The target is glycine cleavage system protein H from Lapidilactobacillus. The site is a surface of strands and adjoining loops that mixes charged and hydrophobic side chains. The binder is a nanobody, and both chains are numbered sequentially, without antibody numbering.

Target: MTEQTYFWQEKMANGQIKLGLNQSAREELGQVKYAELPQVDQKLAIGDTLLAVEAQKMVQDLPTPIAGRIVATHEALTTTPELLDTDDDQENWIAIVDQD

Starting nanobody: QVQLQESGGGLVQAGSSLRLACAATGSSVSYLVVGWYRQAPGKQRGMVAIIHRDGSTNYADSVKGRFTISRDNAKNTVYLQMNSLKPEDTATYYCHAVSRRGGGGRGGFDRYWGQGTQVTVSS

Structure prediction before any mutation:
Amino acid sequence: MTEQTYFWQEKMANGQIKLGLNQSAREELGQVKYAELPQVDQKLAIGDTLLAVEAQKMVQDLPTPIAGRIVATHEALTTTPELLDTDDDQENWIAIVDQD
Amino acid sequence: QVQLQESGGGLVQAGSSLRLACAATGSSVSYLVVGWYRQAPGKQRGMVAIIHRDGSTNYADSVKGRFTISRDNAKNTVYLQMNSLKPEDTATYYCHAVSRRGGGGRGGFDRYWGQGTQVTVSS
């Protein structure tokens, strides 16, 4: 089993990777009540926390499936974490990672 | 720094009840998301019950209707009332607490575990 059970990944035109919350994670967590984003410019190794969530069914640190530097985060999640509950990638995205 | 101390475990016969207690120091339990987790030999640690800061609760399907999590702010303690115990409930039970570190979604969580208390249910 790969360690991509929580996040979808989208390779962008510039080669950076956008990450968001996938359907199986939404089902496992239930409604998200609070989310903690990584910091822009933070470097993550595989297994480091990409997203920490307080949700209906559990509180969990969700590990990044890829290593890299955080280029951008979805800041709206700090005030509107319920965007993570949607099945819309434009709403449930979390961060953009630069692997280079 | 939050510390958690479990008590109330023991050896009981099937059908009996036990009440576990998780006493907290270093923070009010009203500022914490508190849960009970259990681990039996050869199994992964799993959530049993969780109580959120607003008092809402969630339970694993295997214990729903039999176990009740509650919070007593005056005693700074979270309880797990376990009724109609089955041999399958035999496990080490751990109290787990989470506080927000702050920072508007950037501070992360601080996580705390108790040492565990053994619950053994015999036929």

Every structure and binding outcome here is computed, and nothing has been measured. Each step changes the parent sequence, the best design so far.

## Step 1: R100W

In the binder's CDR3, R100 lies against target Y34 and forms a salt bridge with E54. Can tryptophan take its place?

Result: Predicted binding is essentially unchanged. W100 contacts target Y34, E54 and V59, perhaps offsetting the lost bridge. The parent stays.

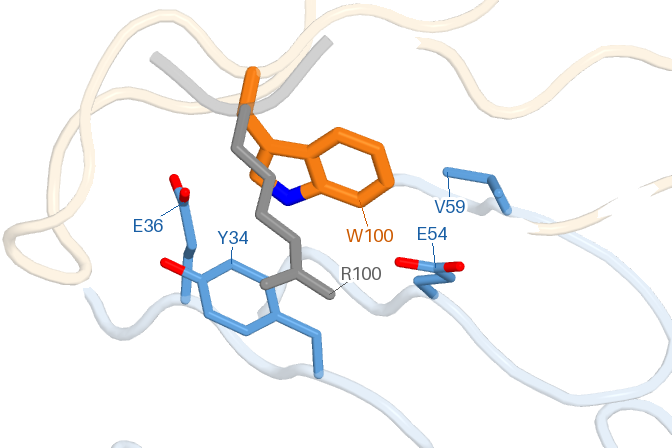
R100W beside target Y34, E36, E54 and V59, with the old side chain gray, the new orange and the target blue. Each close-up shows one of several predicted models, with close polar atoms joined by dashes; the description keeps to bonds found in a majority of the models.

## Step 2: R100N

What if the same arginine gives way to a small, neutral asparagine?

Result: The prediction is again level, and the parent stays. N100 still touches target Y34, while binder H52 gains a hydrogen bond to E54. The bridge from this position appears dispensable.

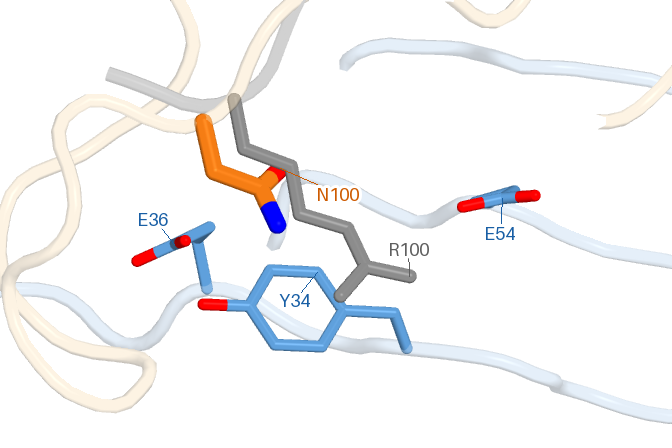
R100N with target Y34, E36 and E54.

## Step 3: V98I

Binder V98, in CDR3, rests on target V59. What does one more carbon do?

Result: The change is predicted to weaken binding and is dropped. No reliable bound arrangement emerges, so crowding is only a guess.

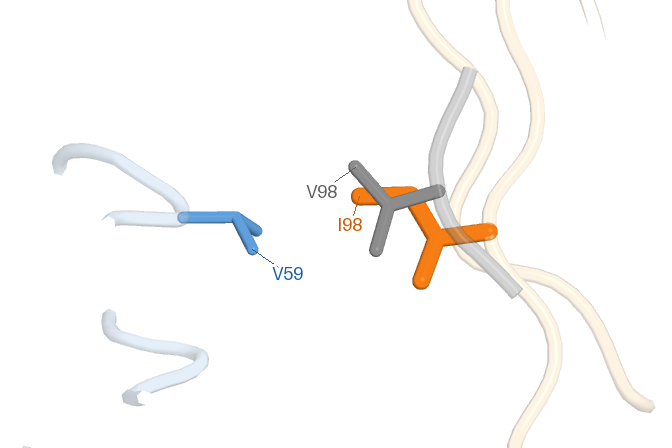
V98I with target V59.

## Step 4: R53K

In CDR2, binder R53 forms a salt bridge with target E54. How does lysine compare?

Result: Expected affinity holds steady. K53 keeps the bridge, suggesting that either positive side chain serves. The parent retains arginine.

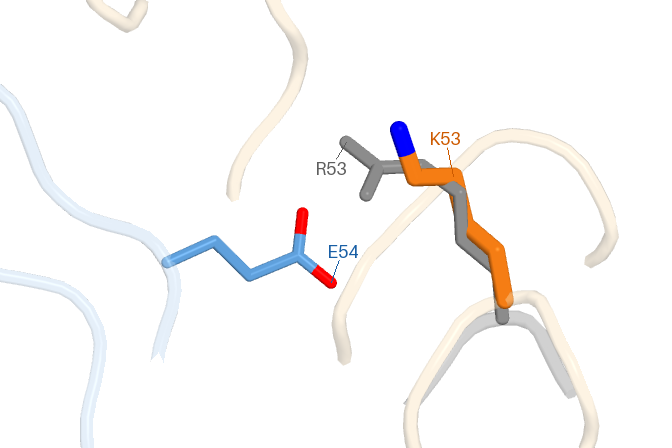
R53K with target E54.

## Step 5: S99T/R106K/G108P

In CDR3, S99 has no lasting target contact. R106 pairs with target E75 and hydrogen-bonds to P38's backbone, while the backbones of R106 and G108 bond to E36. How does the loop take these changes?

Result: The variant comes out behind in the prediction, with no dependable placement, and is discarded. Proline lacks a backbone NH and might disrupt bonding to E36, but no change is tested alone.

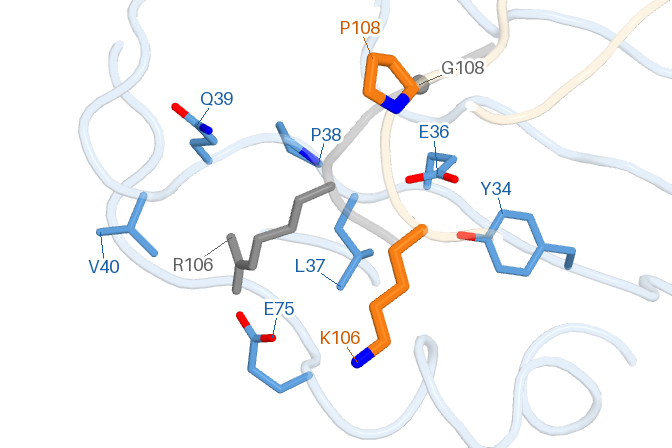
R106K and G108P laid onto the parent's pose, with target Y34, E36, L37, P38 and E75.

## Step 6: N58A

Binder N58, in CDR2, leans on target K57. What follows from trimming it to alanine?

Result: The change is predicted to strengthen binding and joins the parent sequence. A58 touches target Q56 instead, and binder R106 gains contact with L37. The smaller side chain may let the binder settle differently.

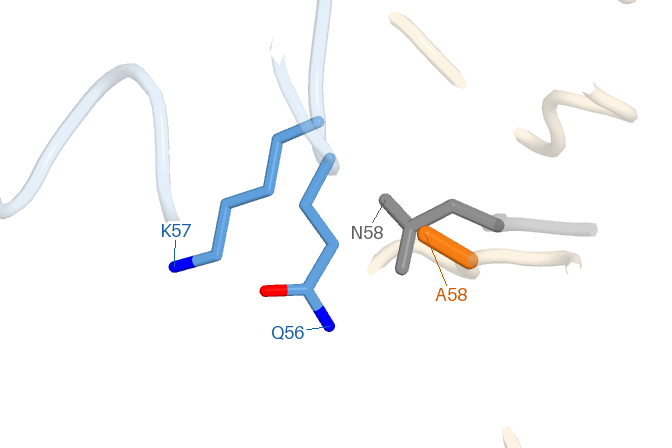
N58A with target Q56 and K57.

## Step 7: I50F/G107Y/G108L

CDR2's I50 now only grazes target Q56, K57 and M58, while the backbones of CDR3's G107 and G108 hydrogen-bond to E36. What do larger side chains bring?

Result: The variant scores far below the parent and is set aside. Its position on the target is uncertain, and any of the changes could be responsible.

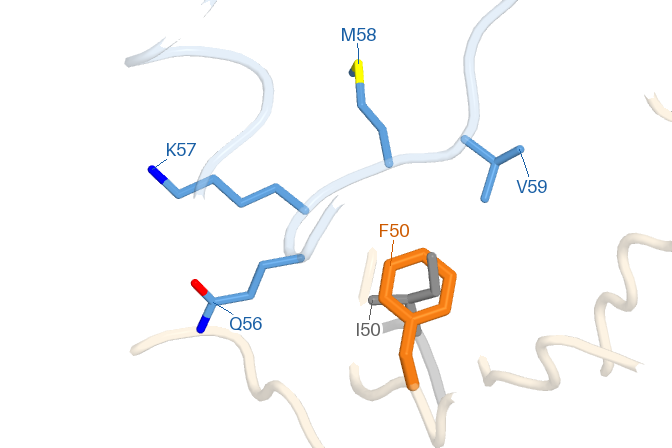
I50F with target Q56, K57, M58 and V59.

## Step 8: F109K

CDR3's F109 covers target Y34, A52, V53, E54 and V59. With acidic residues nearby, how does lysine fare?

Result: It is expected to reduce affinity, so the parent stands. K109 touches Y34 and bonds to V53's backbone, but leaves A52 and V59, and binder D54 loses its bridge to target K33. This patch probably prefers a hydrophobic partner.

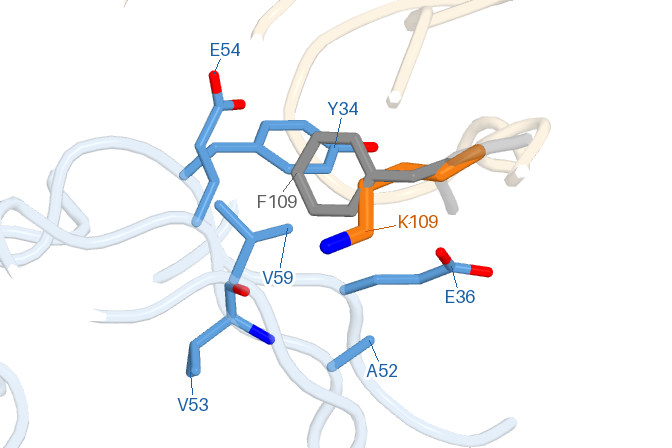
F109K with target Y34, A52, V53, E54 and V59, the old binder laid onto the new pose.

## Step 9: A58V

Binder A58 sits against target Q56. What happens with valine?

Result: Valine comes out behind in the prediction and is not kept. It hardly reaches Q56, and binder R106 loses target L37. Branching close to the backbone may fit poorly here.

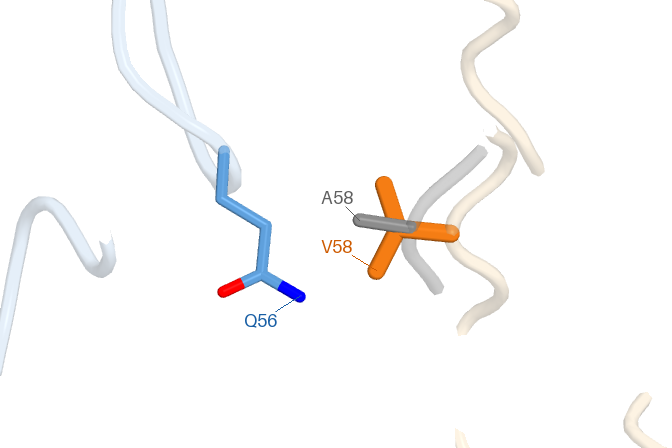
A58V with target Q56.

## Step 10: S56Y

In CDR2, binder S56 hydrogen-bonds to target K33. How does an aromatic replacement do?

Result: Predicted binding weakens, and serine stays. Y56 rests on target Q56 without the bond to K33, suggesting that the short polar link is worth more.

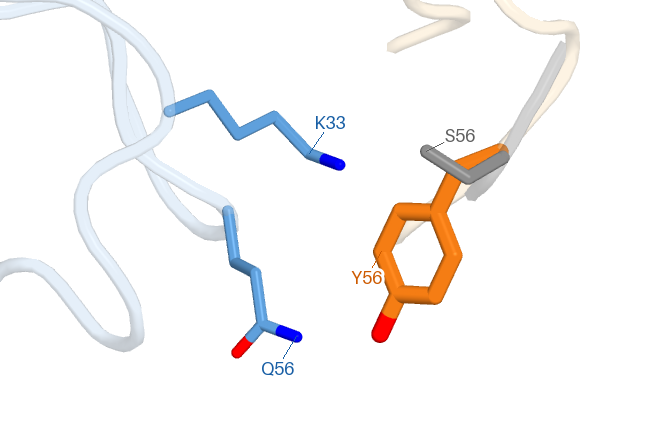
S56Y with target K33 and Q56.

## Step 11: G107I

Binder G107 meets target E36 through a backbone hydrogen bond. What does adding an isoleucine side chain do?

Result: It is expected to enhance affinity greatly and is carried forward. I107 nestles against target E36, L37, P38, T49 and L51, probably burying hydrophobic surface that glycine leaves open. Binder R106 shifts to pair with target D48, and F109 gains a backbone bond to D61.

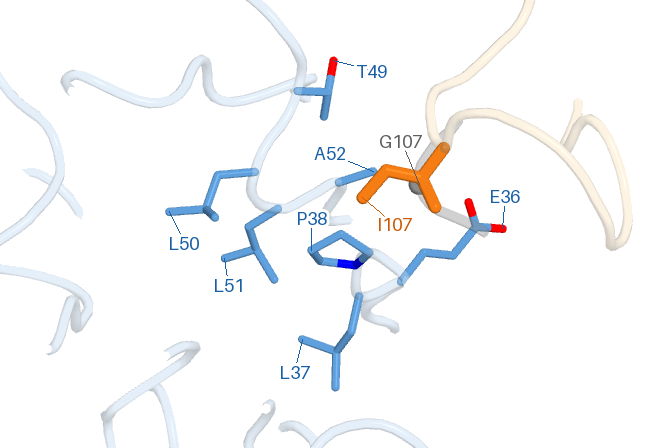
G107I with target E36, L37, P38, T49 and L51.

## Step 12: H52K/R53S/I107Y

CDR2's H52 touches target K33 and Q56 and bonds to the backbones of A55 and Q56. R53 pairs with E54, and I107 holds its new patch. What comes of replacing them together?

Result: The variant falls far behind in the prediction, without a trustworthy pose, and is dropped. Disturbing both loops may be too much, though the individual effects cannot be separated.

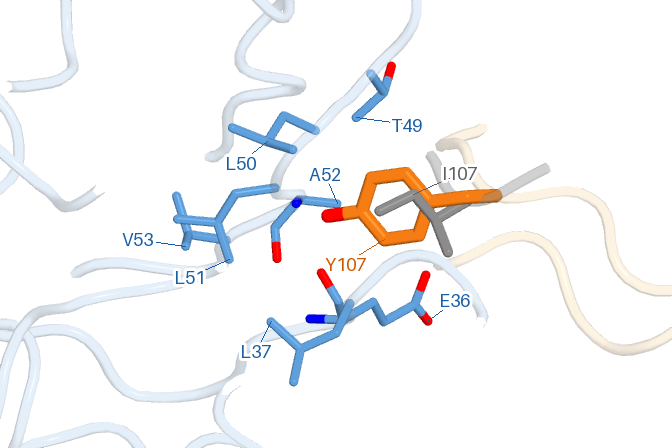
I107Y laid onto the parent's pose, with target E36, L37, T49 and L51.

## Step 13: R106Y

Binder R106 now bridges to target D48 and hydrogen-bonds to K43's backbone. Does its charge matter?

Result: The variant scores level with the parent, which stays. Y106 keeps the K43 bond and lies along target Q42 and L44, apparently compensating for the bridge.

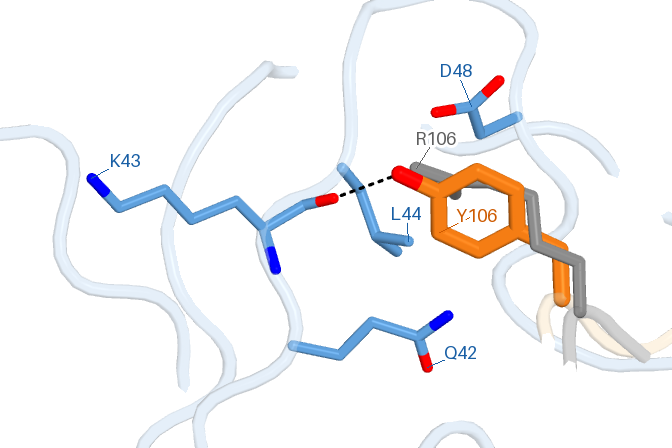
R106Y with target Q42, K43, L44 and D48.

## Step 14: A58N/R100F/F109L

Binder A58 touches target Q56, and R100 meets Y34 and E54. F109 spans Y34, A52, V53, E54, V59 and Q60. How does this combination compare?

Result: It comes out ahead in the prediction and becomes the parent sequence. F100 takes over target Y34, A52, V53, E54 and V59 and also reaches E36. L109 lies along V59, Q60 and D61, while N58 touches Q56. The ring's move to position 100 plausibly improves packing, but the gain belongs to the changes together.

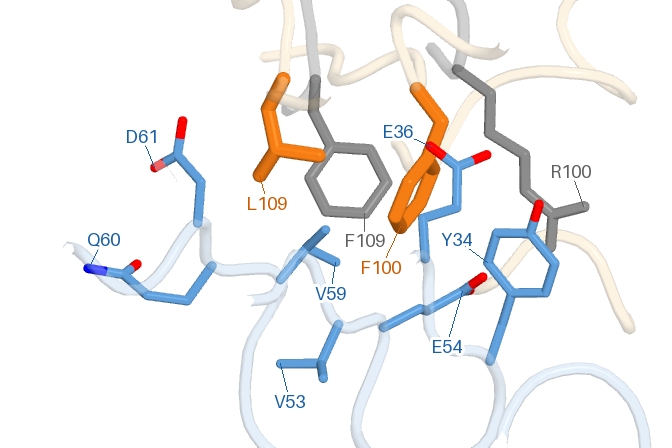
F109L and R100F with target Y34, E36, V53, E54, V59, Q60 and D61.

## Step 15: L109F

Binder L109 contacts target V59, Q60 and D61. What if phenylalanine returns, now alongside F100?

Result: This is predicted to weaken binding sharply, so leucine stays. F109 reaches target A52 and V53, while binder F100 loses A52 and E36. The rings seem to compete for one patch.

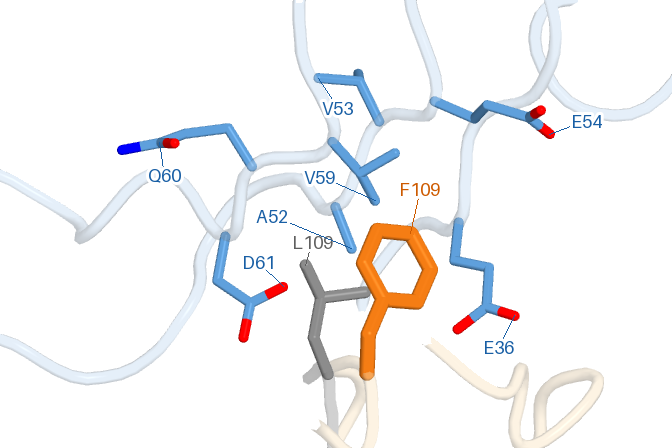
L109F with target E36, A52, V53, V59, Q60 and D61.

## Step 16: R53S

Binder R53 rests on target Y34 and holds E54 through a salt bridge and a backbone hydrogen bond. Is serine enough?

Result: Serine scores below the parent and is not adopted. It only brushes E54. Given lysine's earlier showing, a long, positive side chain seems to matter.

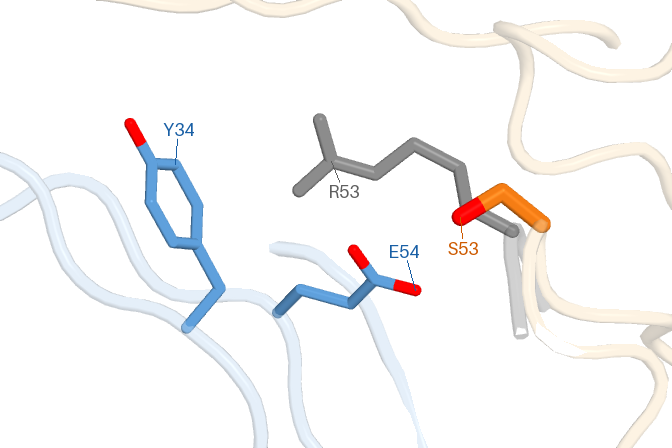
R53S with target Y34 and E54.

## What the target wants

The best design comes from step 14 and carries R100F/G107I/F109L relative to the start. It is predicted to bind far more strongly, with a confidently modelled interface.

Final nanobody: QVQLQESGGGLVQAGSSLRLACAATGSSVSYLVVGWYRQAPGKQRGMVAIIHRDGSTNYADSVKGRFTISRDNAKNTVYLQMNSLKPEDTATYYCHAVSFRGGGGRIGLDRYWGQGTQVTVSS

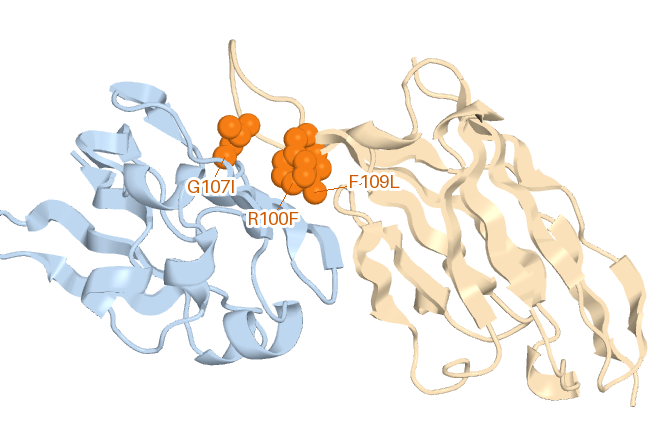
The final complex, with the target pale blue, the binder pale orange and side chains that differ from the start as orange spheres.

The predictions favor hydrophobic coverage from CDR3. Isoleucine at binder position 107, against target L37, P38, T49 and L51, gives the clearest single gain. The patch around target Y34, A52, V53 and V59 suits one phenylalanine, best supplied from position 100 with leucine at 109. Binder V33 and V98 also cover V59, and position 106 accepts arginine or tyrosine.

In CDR2, they favor polar partners: a positive residue at 53 for target E54, and serine at 56 for K33. Binder D54 also pairs with K33, and H52 bonds to E54 and the nearby backbone. Position 58 carries alanine or asparagine in the leading designs.

The predictions argue against phenylalanine at both 100 and 109, lysine at 109, isoleucine at 98, valine at 58, tyrosine at 56 and serine at 53. Tyrosine at 107 and replacements for G108 appear only in losing combinations, so they call for caution without being individually ruled out.